The target is a protein from Gammaproteobacteria annotated as a calmodulin-lysine N-methyltransferase, possibly just one domain of it. The site combines its N-terminal tail, an exposed strand edge and a largely hydrophobic helix face.

Target sequence: MPGYQIRETRHAIGGHVYRLRVLSDTQQFADPDGHSARIGISSAQWSLFGQVWPASRLLAQAMQRFDIEGKRMLELGCGIGLASLVLQQRGAHIVASDAHPLTEVFLAYNAALNSLPALRYRELRWDTPLPALGRFDAIIASDVLYERGHAELLAAVVERHALPEAEVVVTDPGRGNSARFSKLLESQGFEVRQEHCPMNDGDEPPHRGRLLHYRRGNRP

The starting design is a 64-residue minibinder: SRDKEIALKAMEYYINKLLSEGFAKVLAAPIIFNPDGETFTVNIFVVDKDGKEYFYPFKEKLNR

Structure prediction before any mutation:
Amino acid sequence: MPGYQIRETRHAIGGHVYRLRVLSDTQQFADPDGHSARIGISSAQWSLFGQVWPASRLLAQAMQRFDIEGKRMLELGCGIGLASLVLQQRGAHIVASDAHPLTEVFLAYNAALNSLPALRYRELRWDTPLPALGRFDAIIASDVLYERGHAELLAAVVERHALPEAEVVVTDPGRGNSARFSKLLESQGFEVRQEHCPMNDGDEPPHRGRLLHYRRGNRP
Amino acid sequence: SRDKEIALKAMEYYINKLLSEGFAKVLAAPIIFNPDGETFTVNIFVVDKDGKEYFYPFKEKLNR
């Protein structure tokens, strides 16, 4: 196995600076055994692990202000896990999840770098039910709607793991797949609010992402 | 447990291997027991003499 070069990045969220070790190499990783297809993620998503993406920063900023009181929370496709680390710092009941083989070890390393307790973590394949994980008051995800097939997979995960009264928060870089996901969640009884989120804090180049907030509190 | 002993020996081996290859320091070496129940990964974070940081995952079998 060849080594991976890593580097420290710093991310200011809510007046706190998070130190994250990320992969410094932008080269895609080979996936010769077809692991990404078996776990329901694209080969591009597999190859891009180890970065903090603009939509991930947007989600982390939203999680700094999110009402966490009394809620069990799940992050889907957490990657390096910046949003989960913000929630951990705030004392939230957050469970981070991903299917990438490097996620757990980088989450643990990065939590320790920021003097945080180890994150609750579950390996979660979107095409494979995990009933023992249970249901959540809030489900969050960033940049998980890369491919058209992801909307259906993620909507099924929400159906299995959201409580009858639940929130879902998704950040997205403005690709067209969010409309399909919104229709699927509306069919599950969620109402959607969208907002365009320019990044005008000066932390990164301008970002034209979206924050999609889904709420369900009605009984059928 | 026997699985823990196997993994700790592998960790020691890979730490020594990387240091003998010229890395200056091991920063961390967490072990993950993989979901297949048959393998584990020794995950080594190292820094070289120039201060550049590297990550090496070494997957091994549990030979019970």
């Amino acid at each position: 196995m060849p080594g991976y070069q890593i580097r420290e990045t710093r991310h200011a969220i809510g007046g706190h600076v998070y130190r994250l070790r990320v992969l410094s190499d932008t080269q895609q990783f080979a996936d010769p055994d077809g692991h990404s297809a078996r776990i329901g993620i694209s080969s591009a998503q597999w190859s891009l692990f180890g970065q903090v993406w603009p939509a991930s920063r947007l989600l982390a900023q939203a999680m700094q202000r999110f009402d966490i009181e009394g809620k069990r929370m799940l992050e889907l496709g957490c990657g390096i896990g910046l949003a989960s680390l913000v929630l951990q710092q705030r004392g939230a009941h957050i469970v981070a999840s991903d299917a990438h083989p490097l996620t757990e070890v980088f989450l643990a390393y990065n939590a320790a770098l920021n003097s945080l307790p180890a994150l609750r973590y579950r390996e979660l394949r979107w095409d494979t039910p995990l009933p023992a994980l249970g249901r959540f008051d809030a489900i969050i995800a960033s940049d998980v709607l890369y491919e058209r097939g992801h909307a259906e997979l993620l909507a099924a995960v929400v159906e299995r793991h959201a409580l009858p009264e639940a929130e879902v928060v998704v950040t997205d870089p403005g690709r067209g797949n969010s409309a399909r996901f919104s229709k699927l969640l509306e069919s599950q009884g969620f109402e959607v609010r969208q907002e365009h989120c320019p990044m005008n804090d000066g932390d990164e180049p301008p970002h034209r992402g979206r924050l999609l907030h889904y709420r369900r509190g009605n009984r059928p | 447990s026997r699985d823990k002993e196997i993994a700790l020996k592998a960790m020691e081996y890979y730490i020594n291997k990387l240091l003998s290859e010229g890395f200056a320091k091991v920063l961390a070496a967490p072990i993950i027991f993989n979901p297949d129940g048959e393998t584990f990964t020794v995950n080594i974070f190292v820094v070289d003499k120039d201060g550049k940081e590297y990550f090496y995952p070494f997957k091994e079998k549990l030979n019970r």

All structures here, and all gains, losses and neutral results, are computed rather than measured. Each step mutates the parent, meaning the best design so far, and only a variant that ranks higher replaces it.

## Step 1: Phe45Ile

Problem. Phe45, on the binder's second strand, rests against target Ile6, Val105, Phe106 and Tyr109. What does Phe45Ile do?

Solution. It gives a predicted loss. The binder can no longer be placed reliably, so there are no contacts to explain why, but hydrophobicity alone appears insufficient here.

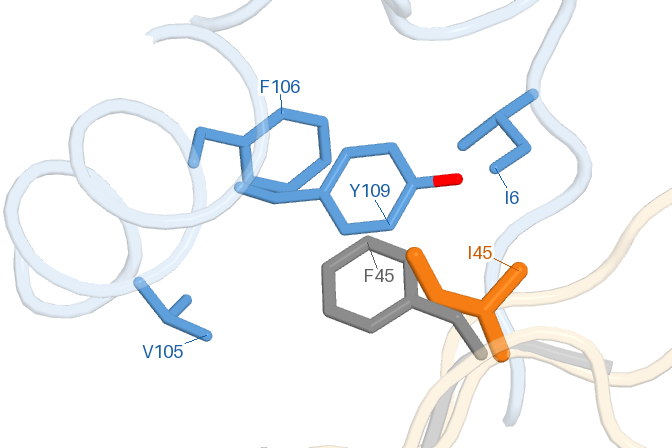
Phe45Ile beside target Ile6, Val105, Phe106 and Tyr109, with the old side chain gray, the new one orange and target residues blue. Only one of the repeated predictions is pictured each time, with dashes for its possible hydrogen bonds; some don't hold up in repeat predictions, and the text doesn't count them.

## Step 2: Tyr56Lys

Problem. Tyr56, on the binder's third strand, lies against target Pro2 and Gly3. How does Tyr56Lys fare?

Solution. It ranks lower, and its position on the target is uncertain. A flexible, charged lysine probably covers proline and bare backbone less well than a flat ring does.

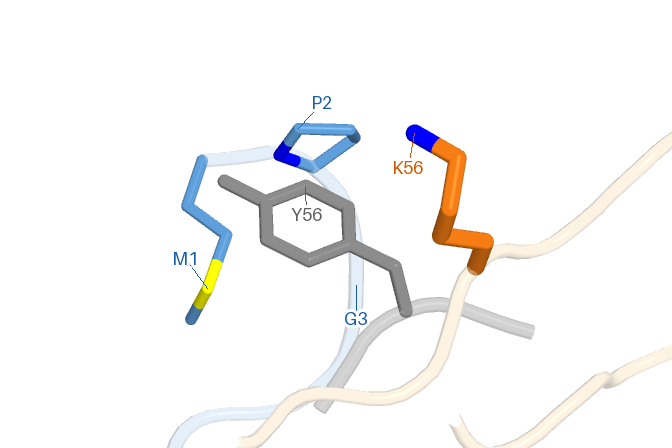
Tyr56Lys with target Met1, Pro2 and Gly3.

## Step 3: Phe45Val

Problem. Binder Phe45 still meets target Ile6, Val105, Phe106 and Tyr109. What follows from Phe45Val?

Solution. The ranking is about level, so the parent stays. Val45 touches target Ile6, Arg21 and Tyr109. Binder Pro30 shifts from target Val105 to Tyr109, binder Phe55 gains target Ile6 and Tyr109, and binder Ile32 loses target Glu104 and Val105. This repacking may offset the missing ring, though why isoleucine differs is unclear.

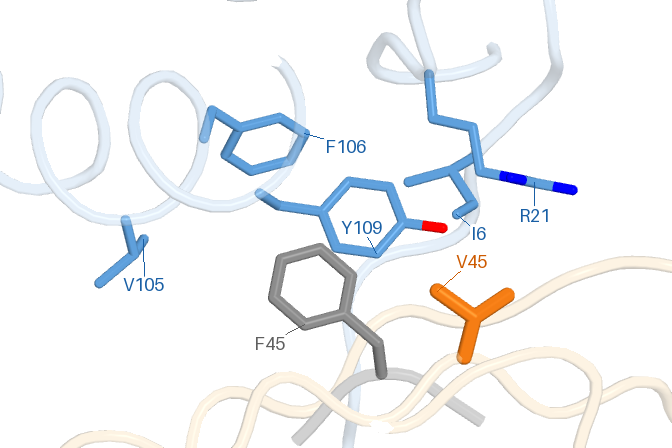
Phe45Val with target Ile6, Arg21, Val105, Phe106 and Tyr109.

## Step 4: Glu53Trp

Problem. Glu53, on the binder's third strand, touches target Ile6 and Arg21, forming a backbone hydrogen bond with the first and a salt bridge with the second. How does Glu53Trp compare?

Solution. It is a poorer predicted binder, with no dependable placement. Tryptophan cannot form the salt bridge, and its bulk may also disturb the strand pairing.

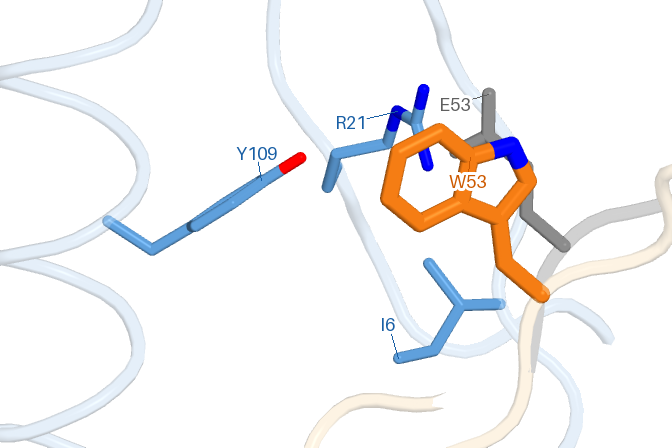
Glu53Trp with target Ile6, Arg21 and Tyr109.

## Step 5: Phe55Leu

Problem. Phe55, on the binder's third strand, shares a backbone hydrogen bond with target Tyr4 and nestles among Tyr4, Leu102, Val105 and Phe106. What does Phe55Leu bring?

Solution. A predicted gain makes this variant the parent. Leu55 keeps the hydrogen bond but packs only against target Phe106, which binder Phe45 no longer touches. Lost contacts do not explain a gain; perhaps the smaller side chain lets the paired strands settle more comfortably.

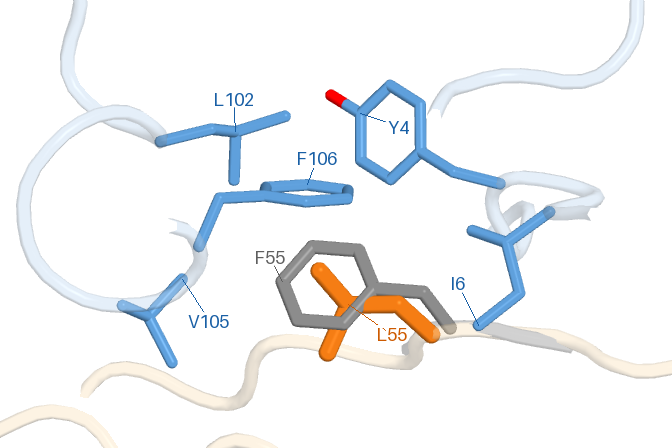
Phe55Leu with target Tyr4, Ile6, Leu102, Val105 and Phe106.

## Step 6: Glu53Asp

Problem. Binder Glu53 pairs with the backbone of target Ile6 and the charge of target Arg21. Where does Glu53Asp rank?

Solution. It ranks worse, and the modelled complex becomes uncertain. Aspartate keeps the charge but is one carbon shorter. Together with the tryptophan result, this suggests that both reach and charge matter.

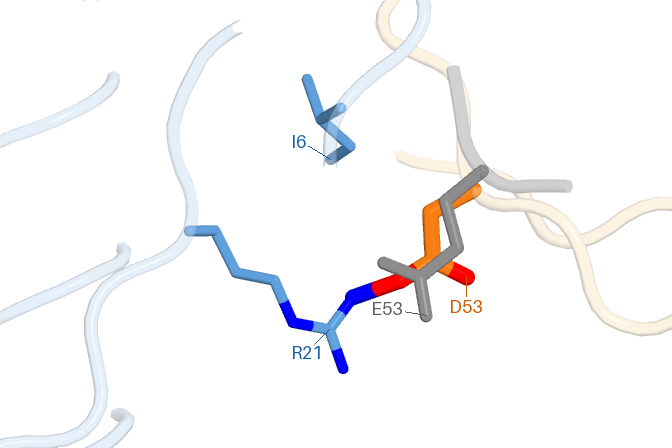
Glu53Asp with target Ile6 and Arg21.

## Step 7: Pro35Asn

Problem. Pro35, in a binder loop, just grazes target Glu123. What is the effect of Pro35Asn?

Solution. The variant ranks higher and becomes the parent. Asn35 hydrogen-bonds to target Glu123. Unlike proline, asparagine can donate a hydrogen bond, which likely accounts for the improvement.

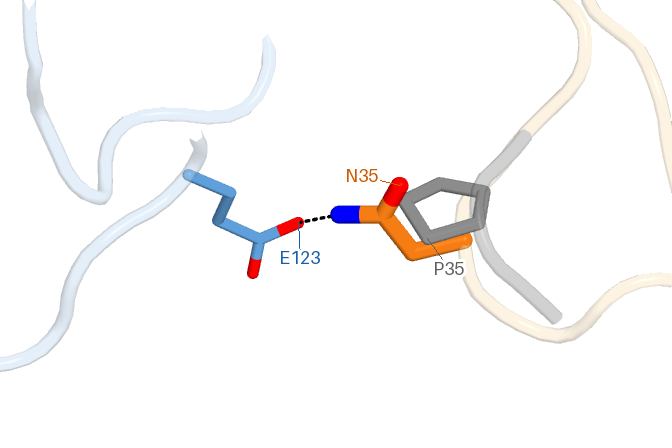
Pro35Asn with target Glu123.

## Step 8: Phe45Gln and Leu55Trp

Problem. Binder Phe45 contacts target Ile6, Val105 and Tyr109, while binder Leu55 pairs with target Tyr4 and touches Phe106. What happens with Phe45Gln and Leu55Trp together?

Solution. The predicted loss is large, and no trustworthy arrangement emerges. A polar amide may suit the hydrophobic patch badly, and tryptophan may crowd it, but their effects cannot be separated.

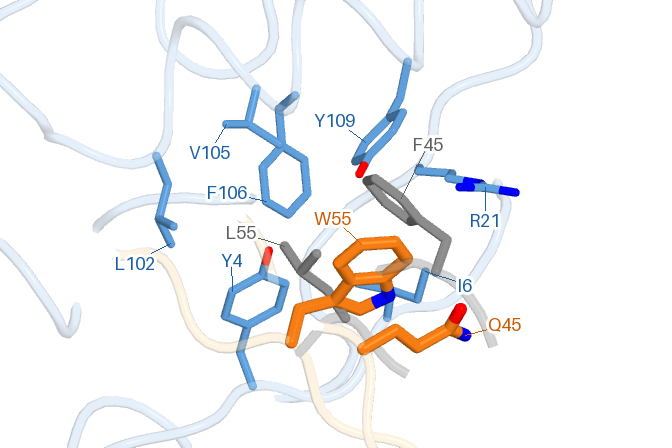
Phe45Gln and Leu55Trp with target residues including Tyr4, Ile6, Val105, Phe106 and Tyr109.

## Step 9: Lys4Glu and Tyr56Phe

Problem. Lys4, in the binder's helix, has no lasting target contact, and binder Tyr56 covers target Pro2 and Gly3. How do Lys4Glu and Tyr56Phe fare together?

Solution. The result is neutral, and neither is kept. Glu4 makes no stable contact either, while Phe56 covers the same target residues as tyrosine. The hydroxyl seems dispensable, although the mutations could mask each other.

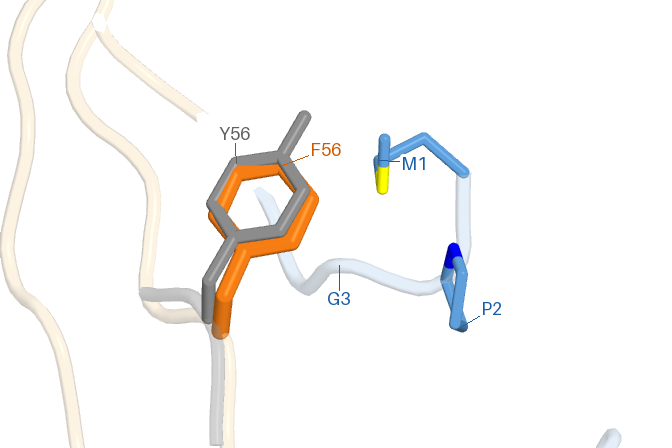
Tyr56Phe with target Met1, Pro2 and Gly3.

## Step 10: Tyr54Leu

Problem. In the parent, third-strand Tyr54 leans on target Tyr4 and Gln5. What does Tyr54Leu do?

Solution. This variant ranks far lower. Leu54 retains target Gln5 but exchanges Tyr4 for Gly3. A broad aromatic face probably lies along this strand better than a branched side chain can.

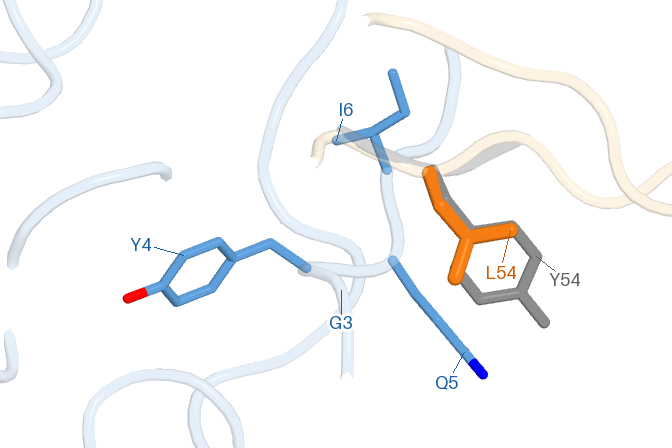
Tyr54Leu with target Gly3, Tyr4, Gln5 and Ile6.

## Step 11: Pro30Tyr

Problem. Pro30, on the binder's first strand, touches target Val105. How does Pro30Tyr compare?

Solution. It is a better predicted binder and is carried forward. Tyr30 keeps target Val105 and also reaches Ala108 and Tyr109. The ring likely helps by burying helix surface beyond proline's reach, and removing proline may also favor the strand.

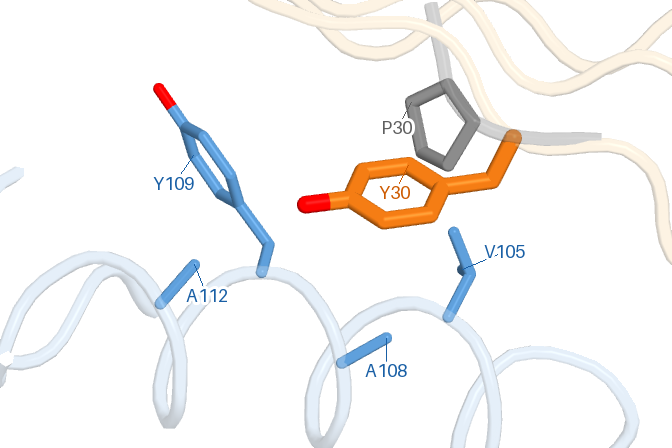
Pro30Tyr with target Val105, Ala108, Tyr109 and Ala112.

## Step 12: Lys52Asn

Problem. Lys52, on the binder's third strand, brushes target Gln5. What follows from Lys52Asn?

Solution. The ranking is essentially unchanged, and lysine stays. Asn52 makes the same glancing contact, probably too slight for the change in charge to matter.

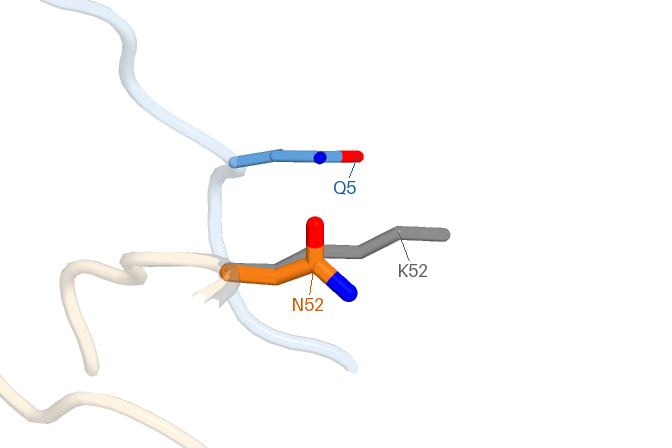
Lys52Asn with target Gln5.

## Step 13: Phe45Trp

Problem. Binder Phe45 sits against target Ile6, Val105 and Tyr109. Where does Phe45Trp rank?

Solution. It ranks far worse. Yet Trp45 keeps those partners and adds target Phe106, while binder Leu55 gains target Ile6. The contacts do not explain the loss, though the larger ring may strain the fit.

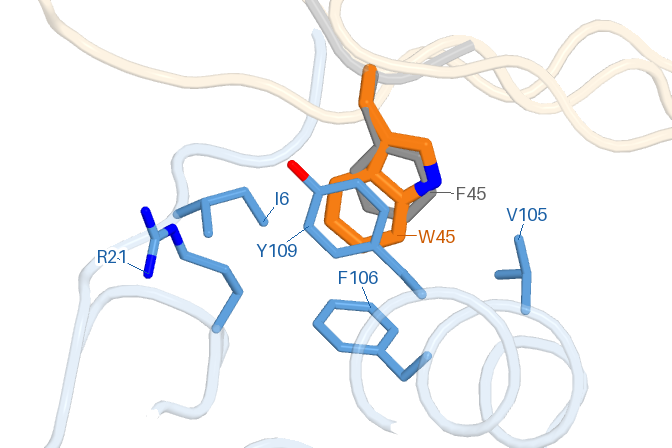
Phe45Trp with target Ile6, Arg21, Val105, Phe106 and Tyr109.

## Step 14: Met11Gln and Glu21Asp

Problem. In the binder's helix, Met11 has no consistent target contact and Glu21 skims target Met1. What do Met11Gln and Glu21Asp do together?

Solution. They yield a predicted gain, and both enter the parent. Neither new residue holds a contact with the target, so the interface offers no explanation. An effect on the binder's own fold is possible, but neither mutation can be credited alone.

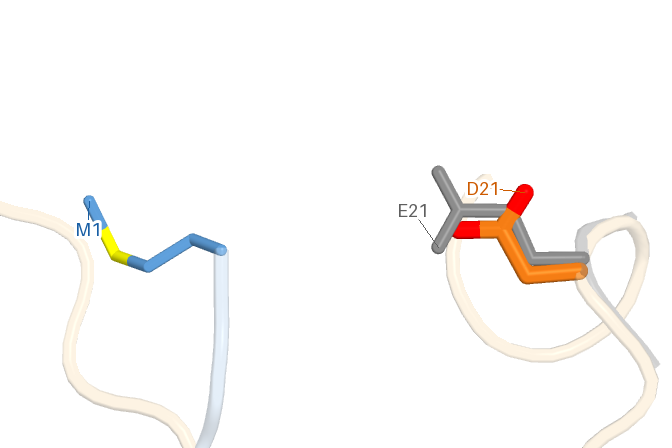
Glu21Asp with target Met1.

## Step 15: Lys52Ser

Problem. Binder Lys52 remains in marginal contact with target Gln5. How does Lys52Ser fare?

Solution. It roughly ties with the parent and is not kept. Ser52 also only grazes target Gln5, which suggests, as asparagine does, that this side chain contributes little.

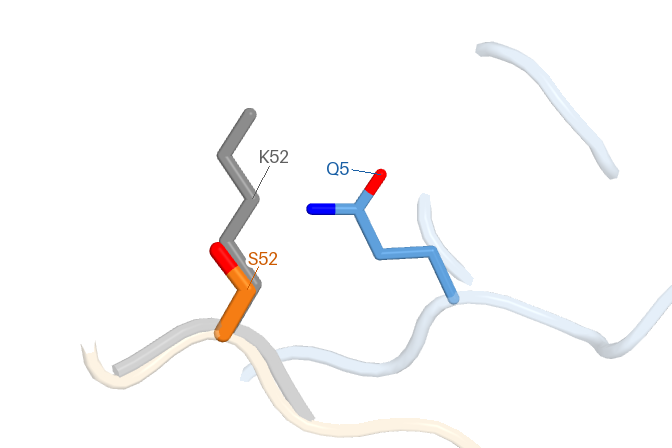
Lys52Ser with target Gln5.

## Step 16: Tyr54Phe

Problem. Binder Tyr54 lies along target Tyr4 and Gln5. What is the effect of Tyr54Phe?

Solution. No clear change is predicted, so tyrosine remains. Phe54 preserves both contacts. Given the large predicted loss with leucine, the ring appears to matter much more than the hydroxyl.

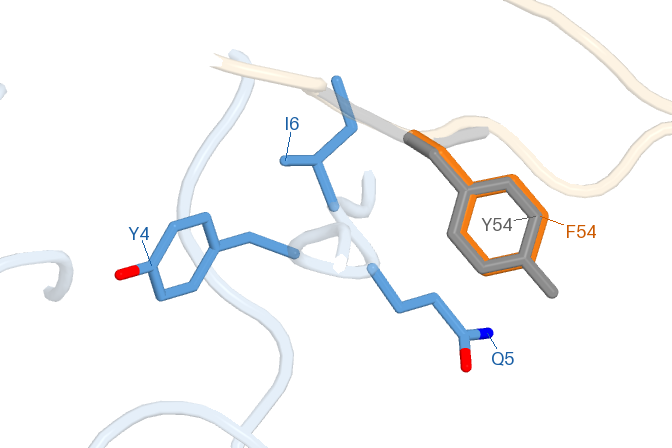
Tyr54Phe with target Tyr4, Gln5 and Ile6.

## The final design and what the target wants

The best design comes from step 14 and carries Met11Gln, Glu21Asp, Pro30Tyr, Pro35Asn and Phe55Leu. It ranks far higher than the starting design, and its interface is predicted with confidence.

Final sequence: SRDKEIALKAQEYYINKLLSDGFAKVLAAYIIFNNDGETFTVNIFVVDKDGKEYLYPFKEKLNR

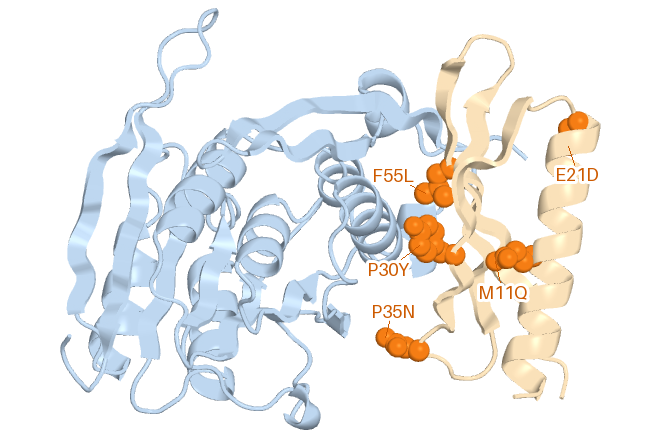
The final complex, with the target pale blue, the binder pale orange and side chains that differ from the start as orange spheres.

The predictions favor a binder strand that pairs with the target's strand edge, joining the backbones of binder Glu53 and Leu55 to target Ile6 and Tyr4. Along that binder strand, they prefer glutamate at 53 to reach target Arg21, aromatic rings at 54 and probably 56, and leucine over phenylalanine at 55. Position 52 tolerates both polar replacements tried.

Against the target helix around Val105 and Tyr109, they favor binder Tyr30 and Phe45, with Ala28, Ile32 and Asn43 alongside. Valine at 45 is roughly equivalent in the starting design. In the binder loop, they favor a hydrogen-bond donor, Asn35, facing target Glu123.

The predictions argue against isoleucine or tryptophan at binder position 45, aspartate or tryptophan at 53, leucine at 54, lysine at 56, and Gln45 combined with Trp55. Extra bulk appears useful at 30, whereas at 45 and 55 fit seems to count for more than added contacts.